# Nanobody mutants against a Halomonas Fis family regulator

The target is a Fis family transcriptional regulator from Halomonas.

Target sequence: MIAKKERGKMERRLTASLTHACEQAKPVLPGFSWLTHEADYQRFPESLVVTWVFDTHPNLANALKGDARQYIEDLTAEALAEAGLDVGDISRHLDFDSEEACQREHGGDWQRRLRTKPTRH

Starting nanobody, numbered sequentially: QLQLVESGGGLVQAGGSLRLSCTASGSPYRIGWFRQGPGKEREFVAVINVSTGKTYYVDSVKGRFTISRDNAKNTLYLQMNSLKSEDTAVYYCAAYQSRPNPTLYWGKGTRVTVSS

Here is the predicted structure of the unmutated complex.
């Protein structure tokens, strides 16, 4: 749980550090497009999820394996550390998605798609 | 403000080896190599996190290329072994500096030609 007056500062730090991760990854990971984060500050940092979005399913599938997956985990953990968070298992704070899947399942409506994602515990 | 100077490119026989160097003027957070082959888009080759030493390689060079850094000289290296004709490209050093503002810097490139 994080105090109500500190939530704005934390959100700004996360946005800044995750922007750094995003900009570094764009020229490196084929098909990587953008990332976003969501958190319930009443269950923080356990509820924090960073979703990495790729253009197509093949590019997403390649990112889930081996060295690409480790690179994503390292960048995410570094961004969280830059924001002042030391999480134990970074994989519990990651999700992956694609523009292709969003188009097929929600007509490209990311706001709707992100709202339907399961809540992390 | 970050300046990158590459060297070490040249003509080499297939199966041969070459080492590229990149000297950086500053303290990049993450530094690496990209390449652009004839008629192709620029592609990622390898990157190293300066503080942790963790590396990441594109699959096509893994096991053949090694990225490394000499902290005393602030110099990045790319050791390229078992070179193939498809490795022919202009190789660019690239560095990410997050402070004071996030900026990606590129060198001018050094040409590598692999002949059969």
């Amino acid at each position: 749980m994080i105090a109500k007056k500190e939530r704005g500062k934390m959100e700004r730090r996360l946005t800044a550090s995750l922007t750094h991760a995003c900009e570094q990854a764009k020229p490196v990971l084929p098909g990587f497009s953008w990332l976003t984060h969501e958190a319930d500050y009443q269950r923080f940092p356990e509820s924090l999820v960073v979703t990495w979005v790729f253009d197509t399913h093949p590019n997403l599938a390649n990112a889930l394996k081996g060295d690409a997956r480790q690179y994503i985990e390292d960048l995410t953990a570094e961004a969280l550390a830059e924001a002042g968070l030391d999480v134990g298992d970074i994989s519990r704070h990651l999700d992956f998605d694609s523009e292709e899947a969003c188009q097929r399942e929600h007509g490209g409506d990311w706001q709707r798609r992100l709202r339907t994602k399961p809540t992390r515990h | 403000q970050l300046q990158l100077v590459e060297s070490g490119g040249g003509l080499v026989q297939a199966g041969g080896s070459l080492r590229l160097s990149c000297t950086a003027s500053g303290s990049p957070y993450r530094i690496g190599w990209f390449r652009q082959g004839p008629g192709k888009e620029r592609e990622f080759v390898a990157v190293i996190n300066v503080s942790t030493g963790k590396t990441y390689y594109v699959d096509s060079v893994k096991g053949r290329f090694t990225i490394s850094r000499d902290n005393a000289k602030n110099t990045l290296y790319l050791q390229m072994n078992s070179l193939k004709s498809e490795d022919t490209a202009v190789y660019y050093c690239a560095a990410y500096q997050s402070r004071p503002n996030p900026t990606l810097y590129w060198g001018k490139g050094t040409r590598v030609t692999v002949s059969s």

All structures and binding outcomes here are predictions from modelled interfaces, not measurements.

## Contacts along the target's helices

Mutant 1. Binder K54 and R99 form salt bridges with target D74 and E82, respectively, while Y56 lies against target V28, L29, D67, A68 and Y71. What follows from K to N at position 54, Y to R at 56 and R to T at 99?

Result: The mutant ranks far worse than the starting design, which remains the baseline. No reliable binding pose emerges. Losing the salt bridges and the aromatic ring could each contribute.

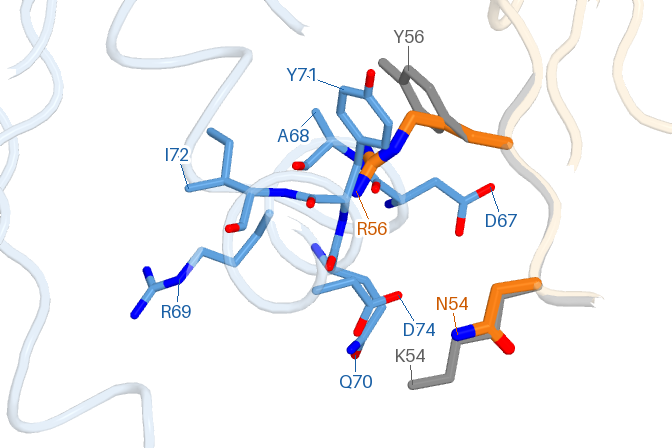
Y to R at 56 and K to N at 54, overlaid on the earlier pose near target D67, Y71 and D74, with old side chains gray, new ones orange and target residues blue. Each close-up shows one of several predicted models, with close polar atoms joined by dashes; only those that persist from model to model count as bonds in the text.

Mutant 2. Binder N49 hydrogen-bonds to target E78, Y96 contacts target H20 and Q24, and S98 grazes H20. How do N to E at position 49, Y to M at 96 and S to D at 98 fare?

Result: They are expected to hurt. M96 keeps Q24 but loses H20, and D98 stays peripheral. E49 puts a negative charge beside E78, so repulsion is a plausible cause.

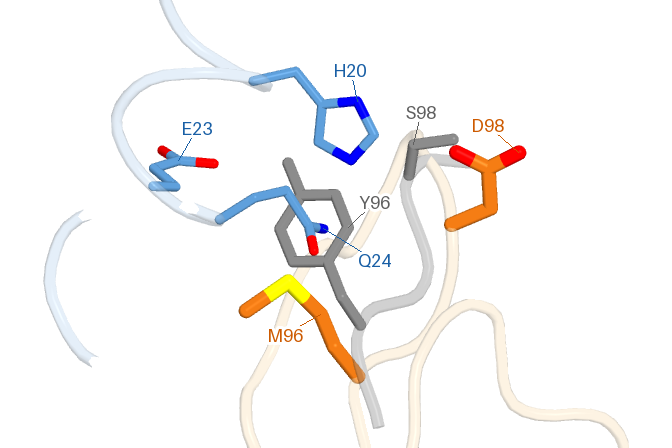
Y to M at 96 and S to D at 98, with target H20, E23 and Q24.

Mutant 3. Binder R30 hydrogen-bonds to target Q24, rests on Y71 and pairs with E78, which is also binder N49's partner. What about R to F at position 30 with N to H at 49?

Result: A weaker binder is expected. The pose shifts, H49 lies against target L75 and E78, and F30 finds no lasting partner. Nonpolar contacts gained elsewhere apparently cannot replace the lost polar bonds.

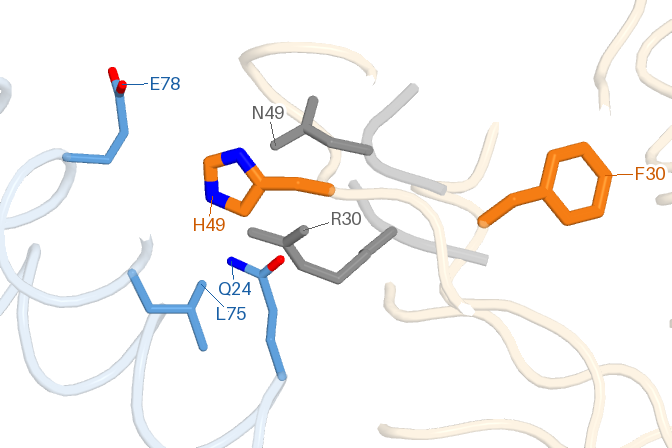
R to F at 30 and N to H at 49 near target Q24, L75 and E78, with the old binder overlaid on the new pose.

Mutant 4. Binder R30 reaches target Q24, Y71 and E78, Y56 covers the patch around target V28 and Y71, and P102 meets target H20. What comes of R to L at position 30, Y to V at 56 and P to L at 102?

Result: The combination is predicted to be severely damaging. With no dependable pose, the effects cannot be separated, though leucine cannot supply arginine's polar bonds and valine covers less surface than tyrosine.

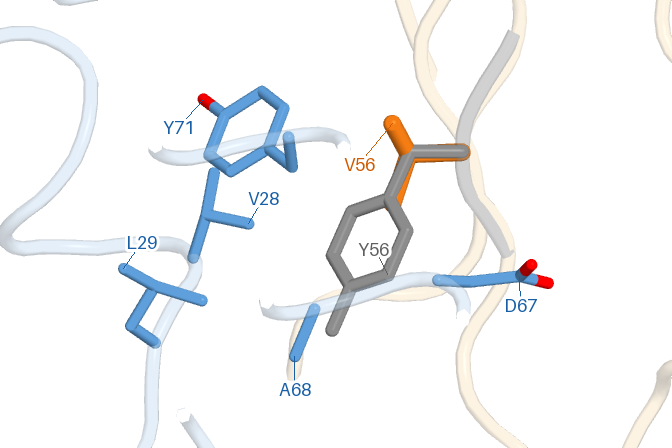
Y to V at 56, overlaid on the earlier pose near target V28, L29 and Y71.

## The binder's aromatic side chains

Mutant 5. Binder Y96 leans on target H20 and Q24. Does Y to I at position 96 matter?

Result: It is predicted to be tolerated, and the baseline stays. I96 retains the Q24 contact, suggesting that neither the ring nor its contact with H20 is essential here.

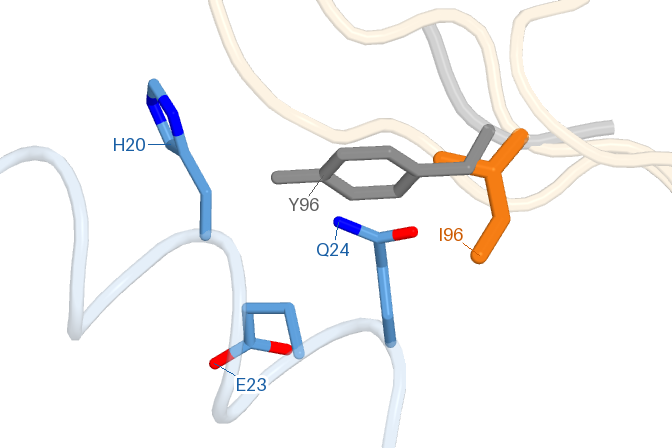
Y to I at 96, with target H20, E23 and Q24.

Mutant 6. Binder Y56 touches target V28, L29, A68, Y71 and acidic D67. What does Y to K at position 56 do?

Result: This mutation alone ranks far worse, and the model cannot place the binder reliably. Although lysine could pair with D67, this largely nonpolar patch probably needs tyrosine's broad ring.

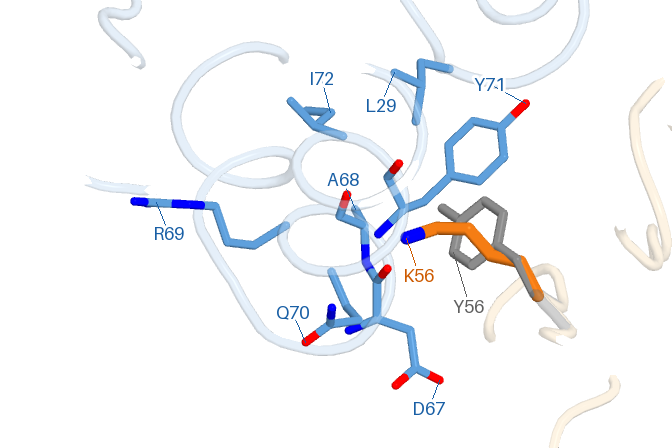
Y to K at 56, overlaid on the earlier pose near target L29, D67 and Y71.

Mutant 7. Binder Y96 contacts target H20 and Q24. What happens when Y to F at position 96 removes its hydroxyl?

Result: The mutation is predicted to be advantageous, and F96 enters the baseline. The ring now meets target Q24 and P27. A less polar ring plausibly suits the proline, a contact that isoleucine does not make.

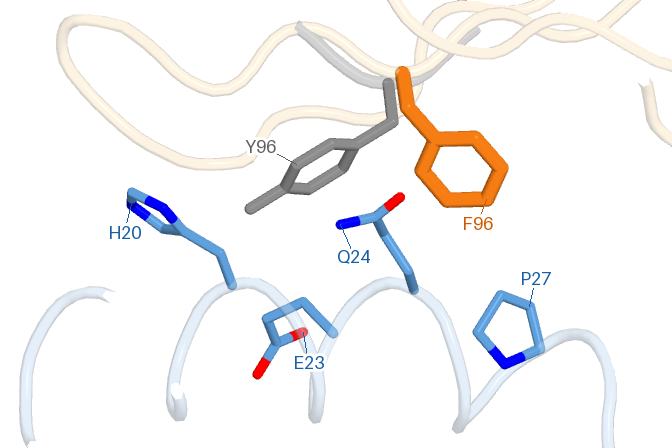
Y to F at 96, with target H20, E23, Q24 and P27.

Mutant 8. Binder Y29 rests against target Q24, and Y56 against the V28 and Y71 patch. How do Y to F at position 29 and Y to S at 56 compare with the baseline?

Result: The pair is expected to give a much weaker binder, with no trustworthy pose. Loss of the ring at 56 is the likelier cause, given mutant 6.

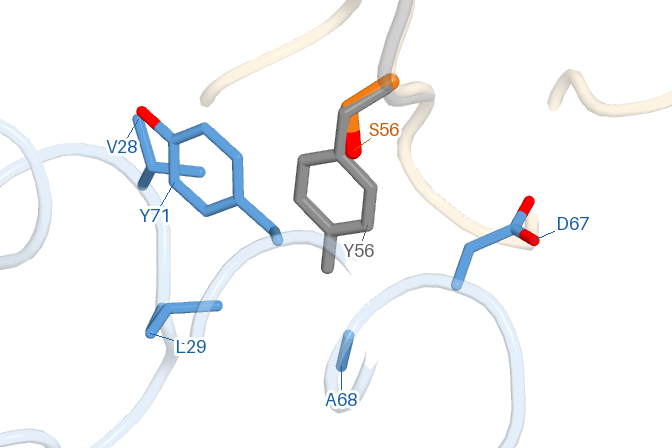
Y to S at 56, overlaid on the earlier pose near target V28, L29 and Y71.

## Around target Q24, Y71 and E78

Mutant 9. Binder N49 hydrogen-bonds to target E78. What is the effect of N to R at position 49?

Result: It ranks about the same and is not kept. R49 forms a salt bridge with E78, but the cost of desolvating and ordering arginine may offset that attraction.

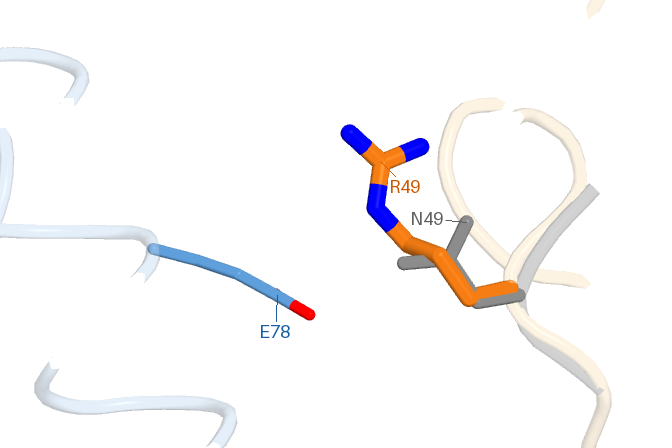
N to R at 49, with target E78.

Mutant 10. Binder R30 engages target Q24, Y71 and E78, V47 touches Y71, and P102 meets target H20 and E23. What about R to N at position 30, V to F at 47 and P to K at 102?

Result: These are expected to hurt badly. The binder shifts, N30 only brushes Q24, K102 skims H20, and F47 has no stable contact. Any of these losses could contribute.

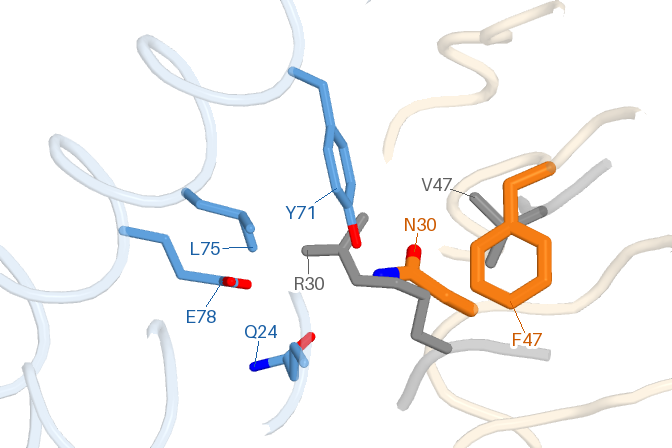
R to N at 30 and V to F at 47, with target Q24, Y71, L75 and E78.

Mutant 11. Binder R30 spans target Q24, Y71 and E78, Y56 occupies the patch around target V28, and F96 meets target Q24 and P27. How do R to H at position 30, Y to V at 56 and F to H at 96 fare?

Result: The mutant ranks far worse. As with every earlier replacement of Y56, no reliable pose is found, which points toward that position without clearing the others.

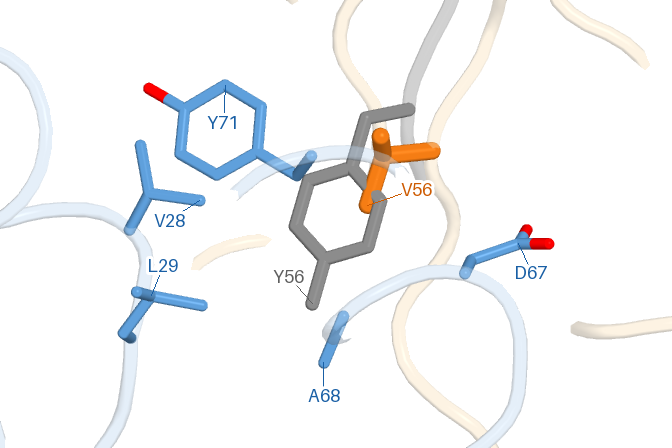
Y to V at 56, with target V28, L29 and Y71.

Mutant 12. Binder F96 lies against target Q24 and P27. What does F to V at position 96 do?

Result: Weaker binding is predicted. V96 touches target H20 and Q24 but is probably too short to reach P27.

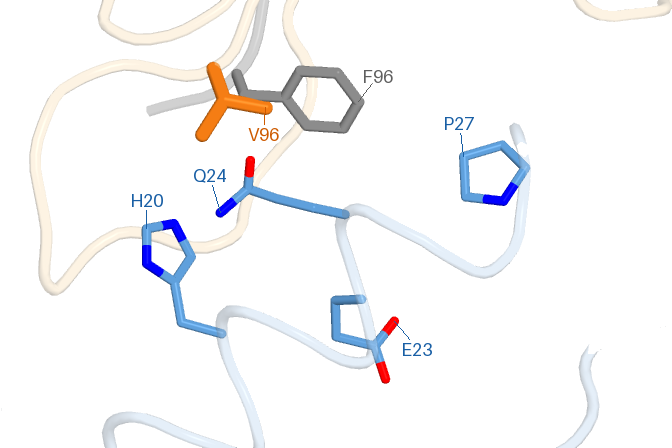
F to V at 96, with target H20, E23, Q24 and P27.

Mutant 13. Binder R30 contacts target Q24 and Y71 and forms a salt bridge with E78, while S98 touches target H20. What follows from R to Q at position 30 and S to T at 98?

Result: A stronger binder is expected, and both mutations join the baseline. Q30 nestles against Q24 and Y71 and hydrogen-bonds to both, while T98 keeps H20. Binder Y29 regains a hydrogen bond to E78, and these bonds may outweigh the lost salt bridge. Binder Y56 moves toward target Q70 and D74, but it also does so in mutants 2, 5 and 10, so that alone cannot explain the gain.

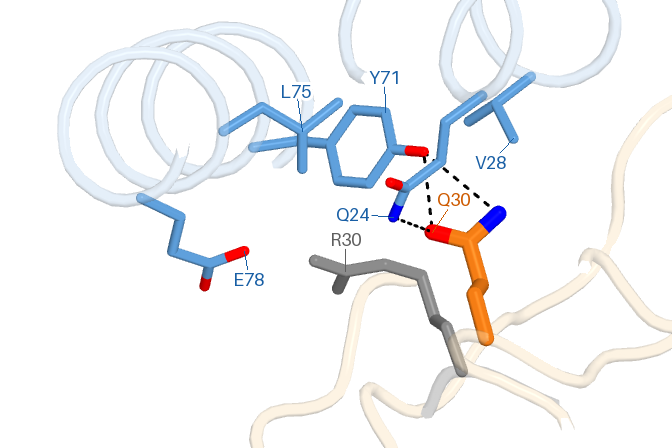
R to Q at 30, with target Q24, Y71 and E78.

## Target H20 to P27 and the neighbouring surface

Mutant 14. Binder L104 sits against target P27. Does L to I at position 104 make a difference?

Result: It is predicted to be damaging and is set aside. I104 still meets P27, so the local contact offers no explanation. Binder Q30 fits less closely against target Q24 and Y71, hinting at an indirect effect.

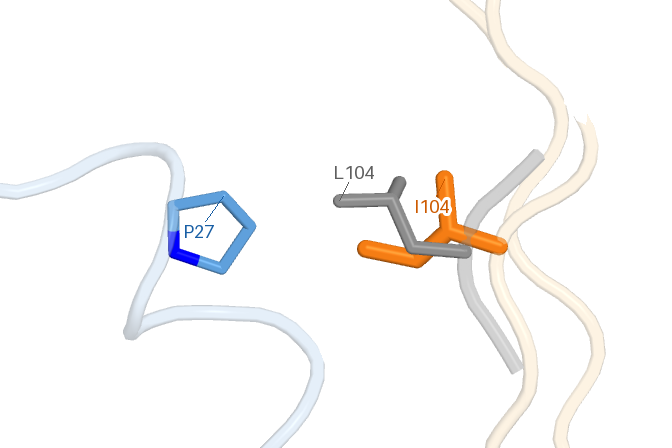
L to I at 104, with target P27.

Mutant 15. Binder N49 hydrogen-bonds to target E78, F96 now touches target E23 and Q24, and L104 meets target P27. What comes of N to R at position 49, F to Y at 96 and L to I at 104?

Result: Together they are expected to help, and all enter the baseline. R49 pairs with E78, hydrogen-bonds to Q24 and lies along target L75. Y96 adds a hydrogen bond to target H20, I104 keeps P27, and binder S51 bonds to E78 as Y29 lets go. None of these residues is favored in the earlier single comparisons, so the benefit probably depends on context.

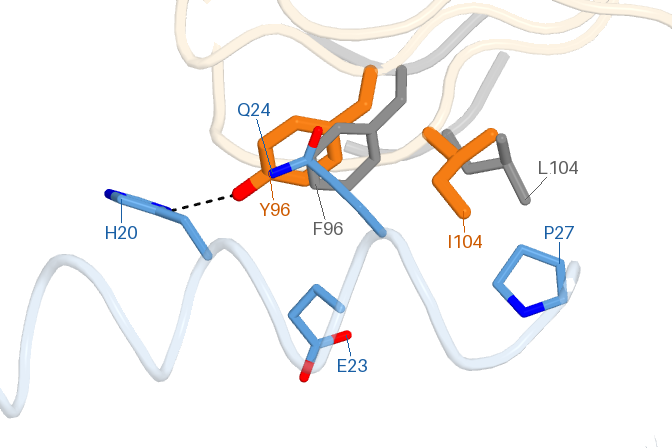
F to Y at 96 and L to I at 104, with target H20, E23, Q24 and P27.

Mutant 16. Binder Y29 now lightly brushes target Q24 and E82. What does Y to A at position 29 do?

Result: It is predicted to be tolerated, leaving the baseline unchanged. A29 grazes Q24, and binder Y96 loses its hydrogen bond to target H20. The ring at 29 seems dispensable here.

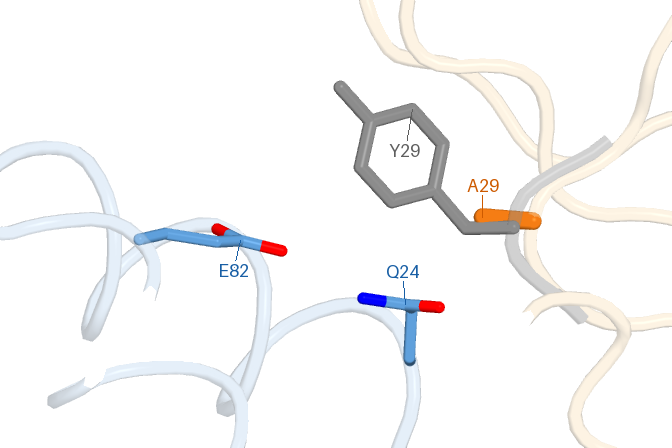
Y to A at 29, with target Q24 and E82.

Mutant 17. Binder V47 skims target V28 and Y71, while Y96 contacts target H20, E23 and Q24, hydrogen-bonding to H20. How do V to A at position 47 and Y to F at 96 fare?

Result: The pair ranks far worse. A47 has no persistent contact, F96 meets target Q24 and P27 without the H20 bond, and binder Q30, F34 and S51 also lose contacts. Since F96 is favorable earlier and mutant 16 tolerates losing that bond, V47 may support the surrounding interface, though no mutant isolates it.

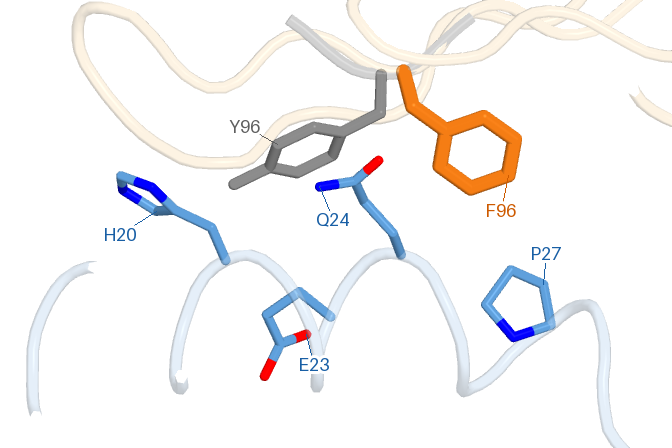
Y to F at 96, with target H20, E23, Q24 and P27.

## The whole interface

Mutant 15 is the best design, ranking far better than the start with a confidently modelled interface. It differs from the start by Q30, R49, T98 and I104.

Final sequence: QLQLVESGGGLVQAGGSLRLSCTASGSPYQIGWFRQGPGKEREFVAVIRVSTGKTYYVDSVKGRFTISRDNAKNTLYLQMNSLKSEDTAVYYCAAYQTRPNPTIYWGKGTRVTVSS

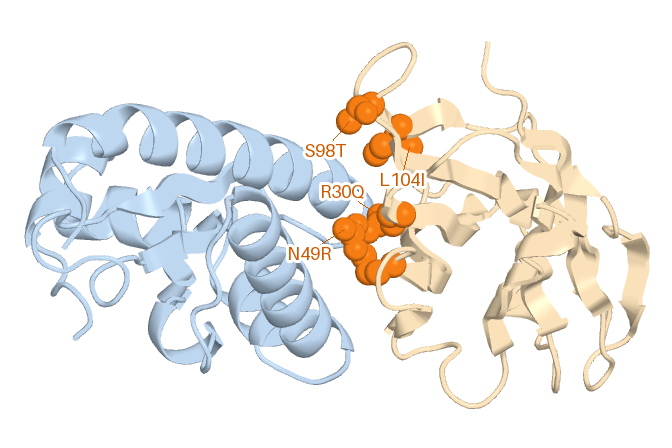
The final complex, with the target pale blue, the binder pale orange and side chains that differ from the start as orange spheres.

The predictions most clearly favor keeping tyrosine at binder position 56, against target Q70, Y71 and D74. They also favor a polar network in which binder Q30 bonds to target Q24 and Y71, R49 links target Q24 and E78, and S51 bonds to E78. Position 96 does best with an aromatic ring beside Q24, either phenylalanine or tyrosine depending on its neighbours.

In the best model, binder K54 and K62 supply positive charge opposite target D74 and D67, and nonpolar F34, F44 and I104 cover target P27 and V28. Position 29 can be small.

The predictions argue against small or positively charged replacements for Y56 and against valine at 96. On the less direct evidence of combined mutations, they also disfavor an acid facing target E78, a nonpolar residue at 30, and enlarging or shrinking binder V47.